# Designing a minibinder against a BACK domain-containing protein

The target is a BACK domain-containing protein from Protopolystoma xenopodis.

Target sequence: MEQDEDFLTLSADQLQQLVSSDKLCVSEEQVLDAVLRWLRHDPVGRQAEAPRLCSRVRFALLPRDCLLHLSRSEEFLTEQPWCKDFLIEALTYHLLPWEERRRIGSDRVKPRAPVGRPKLKK

Starting binder sequence: SLEKILKALKKAVKALKDVAKEDDGDGDDDSDDIEDLIELAELLLAIMKKMIKSGDDDDSEDDVKMIKKIAKAIAKEAKKIKKKR

All structures and binding effects here are predictions, not measurements, and may be mistaken.

## 1. L43F and L44G

The mutant with L43F and L44G, both in binder helix 2, underperforms the starting design in silico. F43 keeps leucine's contacts with target S71, L87 and L91 and adds L67, but G44 hardly reaches target L91, and binder L40 loses that residue too. Glycine probably leaves a hydrophobic gap and loosens the helix, though the phenylalanine may share the blame.

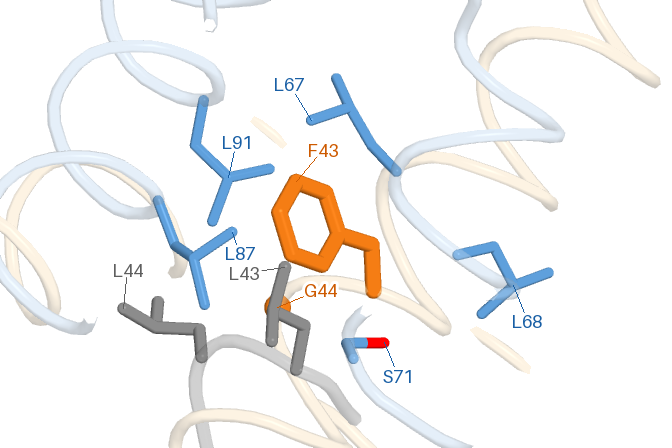
L43F and L44G near target L67, S71, L87 and L91, with old side chains in gray, new ones in orange and target residues in blue. Dashes in these pictures mark polar contacts in a single prediction; only those that persist from model to model count as bonds in the text.

## 2. L43Y and I67E

Pairing L43Y with I67E, in helix 3, is computed to be unfavorable. In the baseline, still the starting design, L43 lies against target S71, L87 and L91, and I67 against target I88. The mutant has no reliable pose, so we can only infer that a hydroxyl or a charge suits these largely nonpolar surroundings poorly.

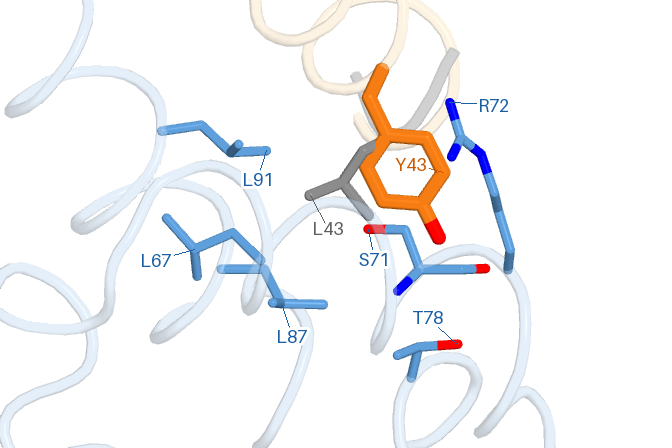
L43Y with target L67, S71, L87 and L91.

## 3. K50H and S60D

K50H and S60D together leave the computed outcome about unchanged. H50, in helix 2, rests against target E79 as lysine did. Loop position 60, previously without a steady partner, forms a salt bridge to target K84, while binder E39 loses its bridge to target R72. Gain and loss may cancel, and the baseline stays.

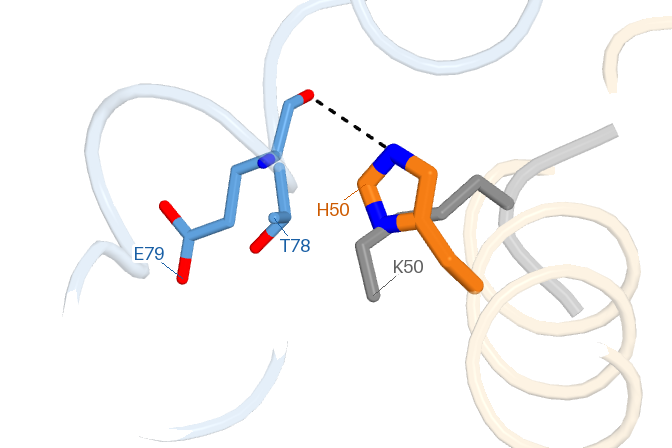
K50H beside target T78 and E79.

## 4. I47Y and I74V

The I47Y, I74V mutant underperforms badly in silico. Baseline I47, in helix 2, fits against target K84, L87 and I88, while I74, in helix 3, touches target L95. Tyrosine may be too bulky for its site, but with no dependable pose and both residues changed, the cause is uncertain.

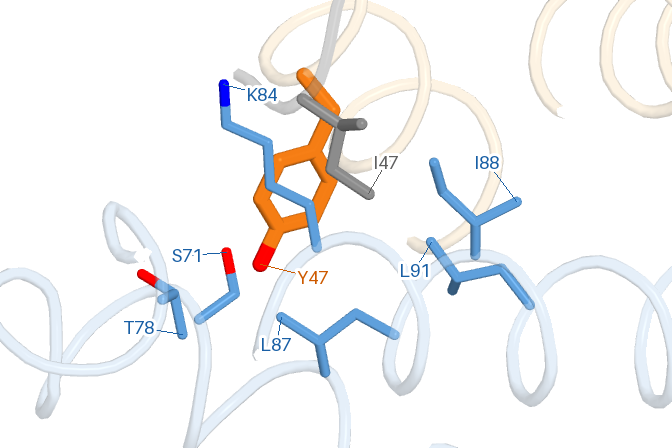
I47Y among target K84, L87, I88 and L91.

## 5. D36E and K69M

Combining D36E and K69M is computed to be neutral. In helix 2, E36 reaches a salt bridge with target R64 but, like aspartate, sits near the negative target D65. In helix 3, M69 still contacts target L96 and E100, shedding both lysine's bridge to E100 and its proximity to the positive target R103. These look like even trades, and neither is kept.

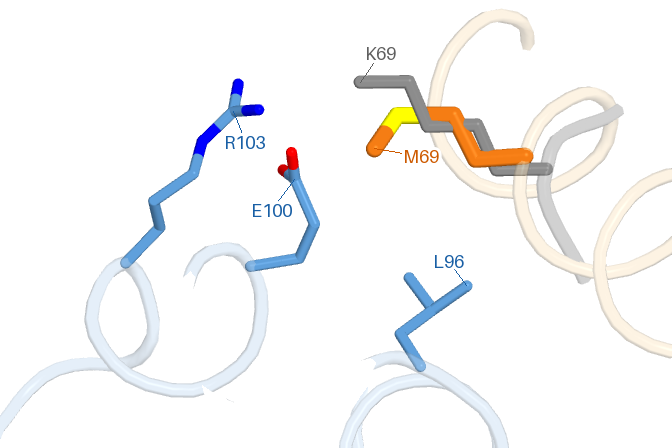
K69M near target L96, E100 and R103.

## 6. L40K and D63W

L40K with D63W is computed to be strongly unfavorable, and the mutant cannot be placed with confidence. Baseline L40 nestles among target R64, L67, L68, L91 and L95, where lysine would probably bury a charge near an arginine. D63, in helix 3, lies by target D85 and I88, and tryptophan's bulk there could also contribute.

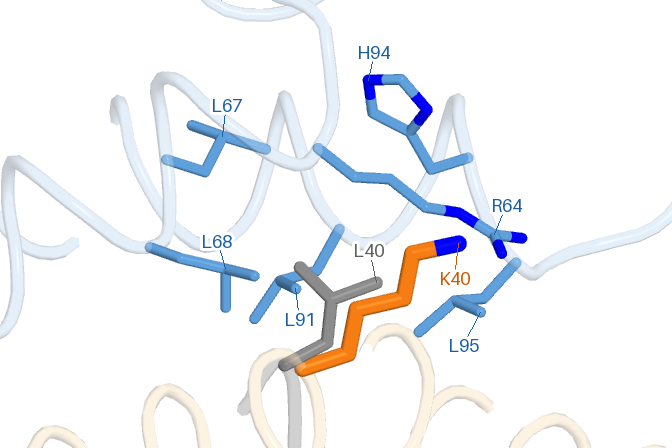
L40K, laid onto the earlier design's pose, among target R64, L67, L68, L91 and L95.

## 7. I47D and I70W

With I47D and I70W, the binder underperforms by a wide margin in silico. The baseline's I47 covers target K84, L87 and I88, and its I70, in helix 3, covers target L91, T92, L95 and L96. No trustworthy pose emerges. A buried carboxylate and an oversized ring are both plausible causes.

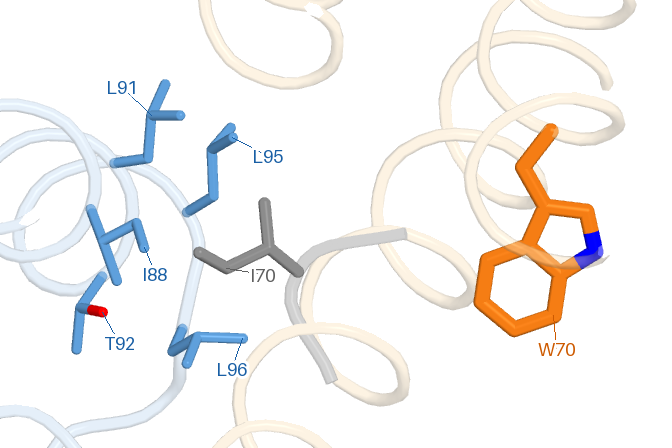
I70W, laid onto the earlier design's pose, near target L91, T92, L95 and L96.

## 8. L37A and I67V

L37A plus I67V performs on a par with the baseline in silico and is not adopted. Position 37, in helix 2, only grazes target L95 as either leucine or alanine, and V67 retains isoleucine's contact with target I88. Both positions seem to tolerate a smaller nonpolar side chain.

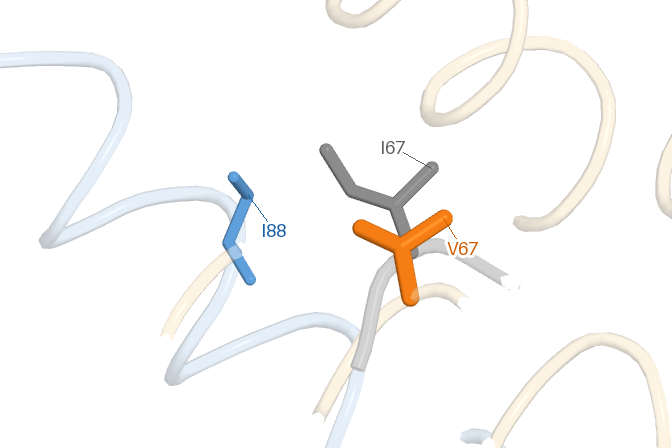
I67V beside target I88.

## 9. D36V and E39K

The computed effect of D36V and E39K, both in helix 2, is negligible. V36 removes a negative charge near target D65 and leans on target R64. K39 still touches target L68 but gives up glutamate's salt bridge to target R72. Relieved repulsion may offset lost attraction, and the starting design remains the baseline.

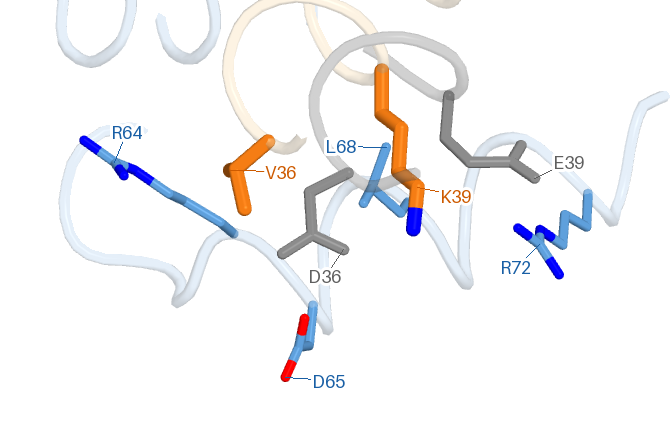
D36V and E39K with target R64, D65, L68 and R72.

## 10. D36S and I70V

The mutant carrying D36S and I70V outperforms the baseline in silico and replaces it. S36 drops the charge near target D65 and just brushes target R64. V70 releases target L91 but holds T92, L95 and L96. Meanwhile binder A41 gains target L95, L44 gains target I88, and K50 bridges to target E79. The helices may seat better, though neither substitution can be credited alone.

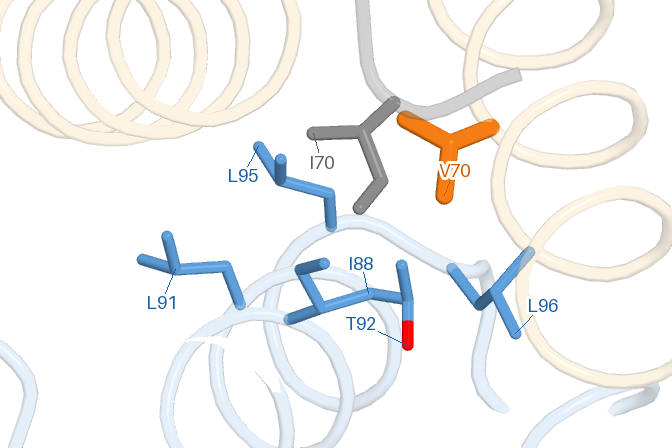
I70V with target L91, T92, L95 and L96.

## 11. L37K and I67M

L37K and I67M make no appreciable computed difference. In the new baseline L37 lies against target R64, whereas K37 contacts target L95, presumably through its hydrocarbon stem. M67 meets target I88 just as isoleucine did. The mutant mostly exchanges similar contacts and is set aside.

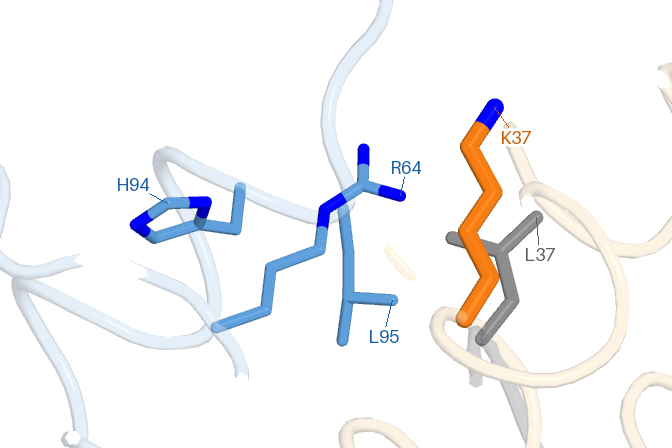
L37K near target R64, H94 and L95.

## 12. L37K and M51R

L37K paired with M51R is computed to be favorable, and both enter the baseline. K37 again moves to target L95, although its charge lies near target R64. R51, in helix 2, keeps methionine's contact with target I88 and adds a salt bridge to target D85, while binder D63 no longer sits near that like charge. Since the previous L37K mutant was neutral, arginine is the likelier contributor, but it is not tested alone.

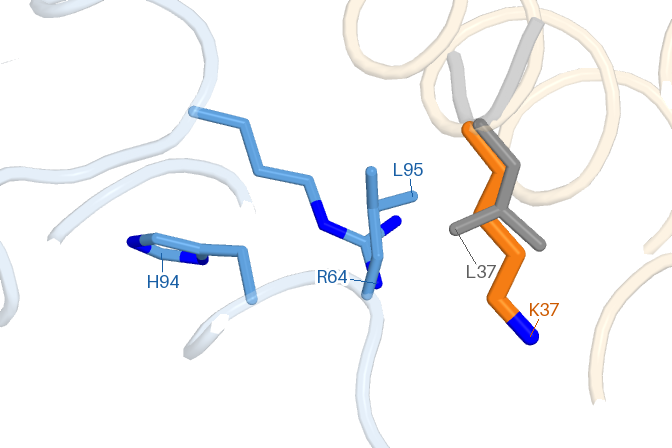
L37K with target R64, H94 and L95.

## 13. A41Y and K50M

A41Y and K50M, both in helix 2, prove highly unfavorable in the computation. Y41 touches target L95 as alanine did, gaining no new partner for its bulk. M50 stays against target K84 but loses lysine's salt bridge to target E79. Crowding or the missing charge could matter, though the contacts do not fully explain so large a drop.

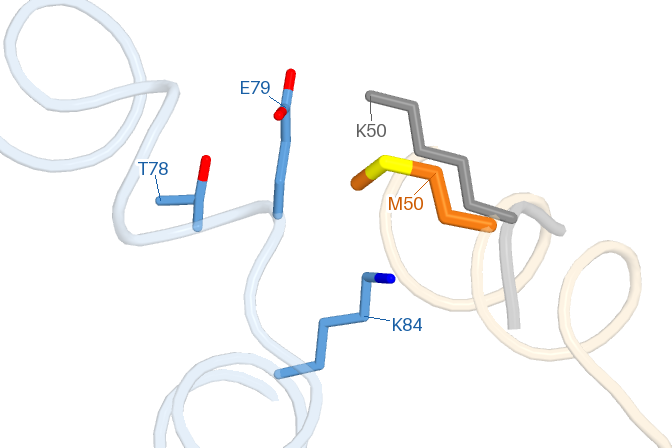
K50M near target T78, E79 and K84.

## 14. D58R and D59N

The loop mutant with D58R and D59N outperforms the baseline in silico, and both substitutions carry forward. Neither aspartate had a steady target partner. R58 now forms a salt bridge with target D85, while N59 stays free. The bridge is the visible gain, but making this acidic loop less negative may help as well.

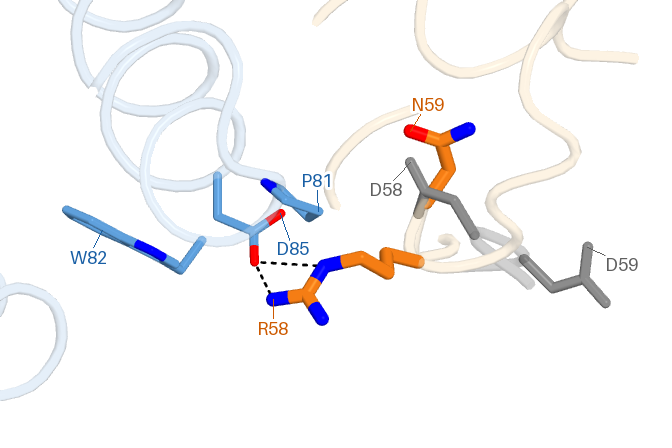
D58R and D59N near target P81, W82 and D85.

## 15. R51Q and I74P

Introducing R51Q and I74P is computed to be very unfavorable. Baseline R51 bridges to target D85 and hydrogen-bonds to the backbone of target P81, whereas Q51 only skims target K84, D85 and I88. P74 loses a marginal contact with target L95 and, lacking a backbone NH, probably distorts helix 3.

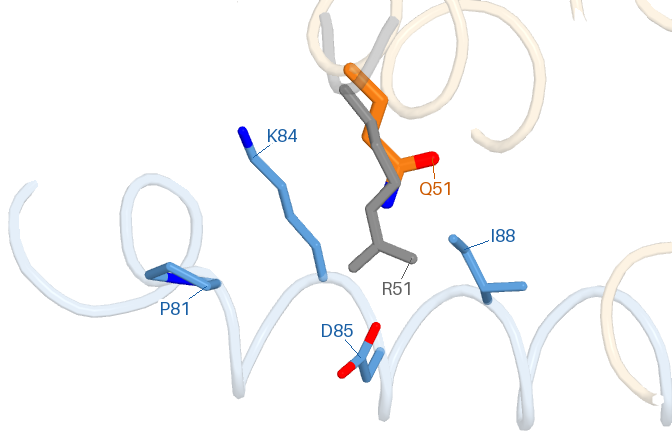
R51Q with target P81, K84, D85 and I88.

## 16. R51M and R58E

R51M together with R58E underperforms in silico. M51 rests on target K84 without arginine's hydrogen bond or salt bridge, and E58 finds no stable partner. Both bridges to target D85 are gone, and binder D63 is again near that acid, which suggests that this site prefers positive neighbors.

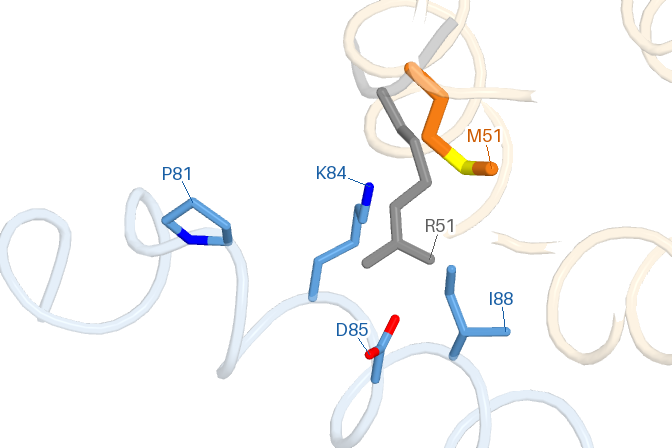
R51M beside target P81, K84, D85 and I88.

## 17. K37R and R51Q

For K37R with R51Q, the computed effect is unfavorable. R37 preserves lysine's contact with target L95, while Q51 again forfeits the bonds to target P81 and D85, making it the likelier cause. The drop is smaller than in mutant 15, which hints that proline did additional harm there.

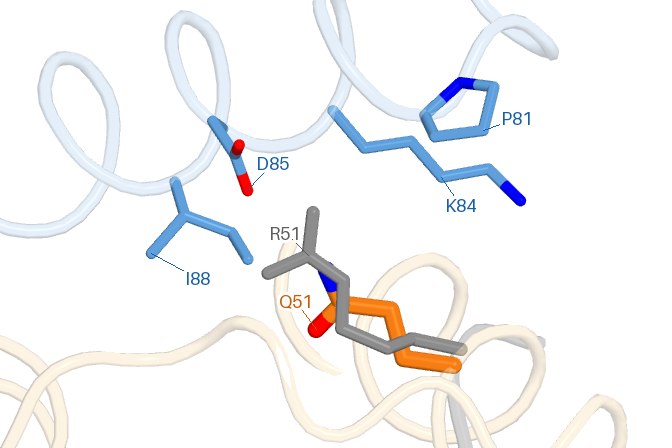
R51Q near target P81, K84, D85 and I88.

## 18. D56E and M66Q

D56E and M66Q yield a mutant that outperforms the baseline in silico, and both are kept. Loop residue D56 scarcely reached target P81, but the longer glutamate lies against it and forms a salt bridge with target K84. In helix 3, Q66 settles on target T92, where methionine only grazed target L96. Binder R51 also gains target K84, and R58 gains target P81. Either substitution, or both, may be responsible.

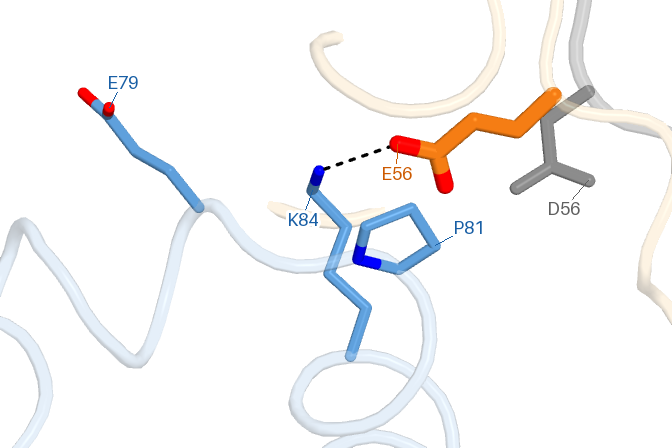
D56E with target E79, P81 and K84.

## The resulting design

Mutant 18 is the best overall. It carries D36S, L37K, M51R, D56E, D58R, D59N, M66Q and I70V, greatly outperforms the start in silico, and has a confidently predicted interface.

Final binder sequence: SLEKILKALKKAVKALKDVAKEDDGDGDDDSDDIESKIELAELLLAIMKKRIKSGEDRNSEDDVKQIKKVAKAIAKEAKKIKKKR

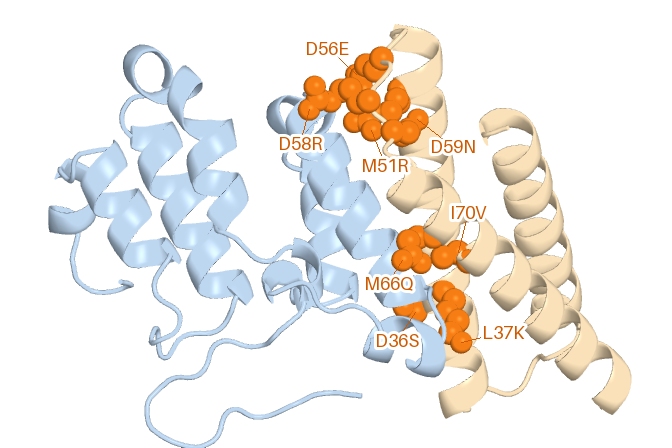
The whole final complex, with the target in pale blue, the binder in pale orange and side chains that differ from the start as orange spheres.

## What the predictions favor

The predictions favor an aliphatic core. Binder L40, L43, L44 and I47 cover the surface formed by target L68, L87, I88, L91 and L95, supported by A41 and M48, with V70 against target T92, L95 and L96. Mutants that put aromatic rings, charges or glycine into this core all underperform, as does the one with proline in helix 3, although each carries a second substitution.

Around the core, the predictions favor complementary charges with enough reach. Arginines at binder 51 and 58 pair with target D85, and every mutant that gives up R51 underperforms. Binder E56 pairs with target K84, D33 with target R64, E39 with target R72, and K69 with target E100, although the last two bridges are lost in some neutral mutants. Uncharged polar side chains fit at 36, where serine hydrogen-bonds to target R64, and at 66, where glutamine meets target T92. Positions 37 and 67 appear more permissive.

The predicted preference is thus to keep the core nonpolar and modest in size, leave the helices intact, and offer target D85 positive partners instead of acidic ones.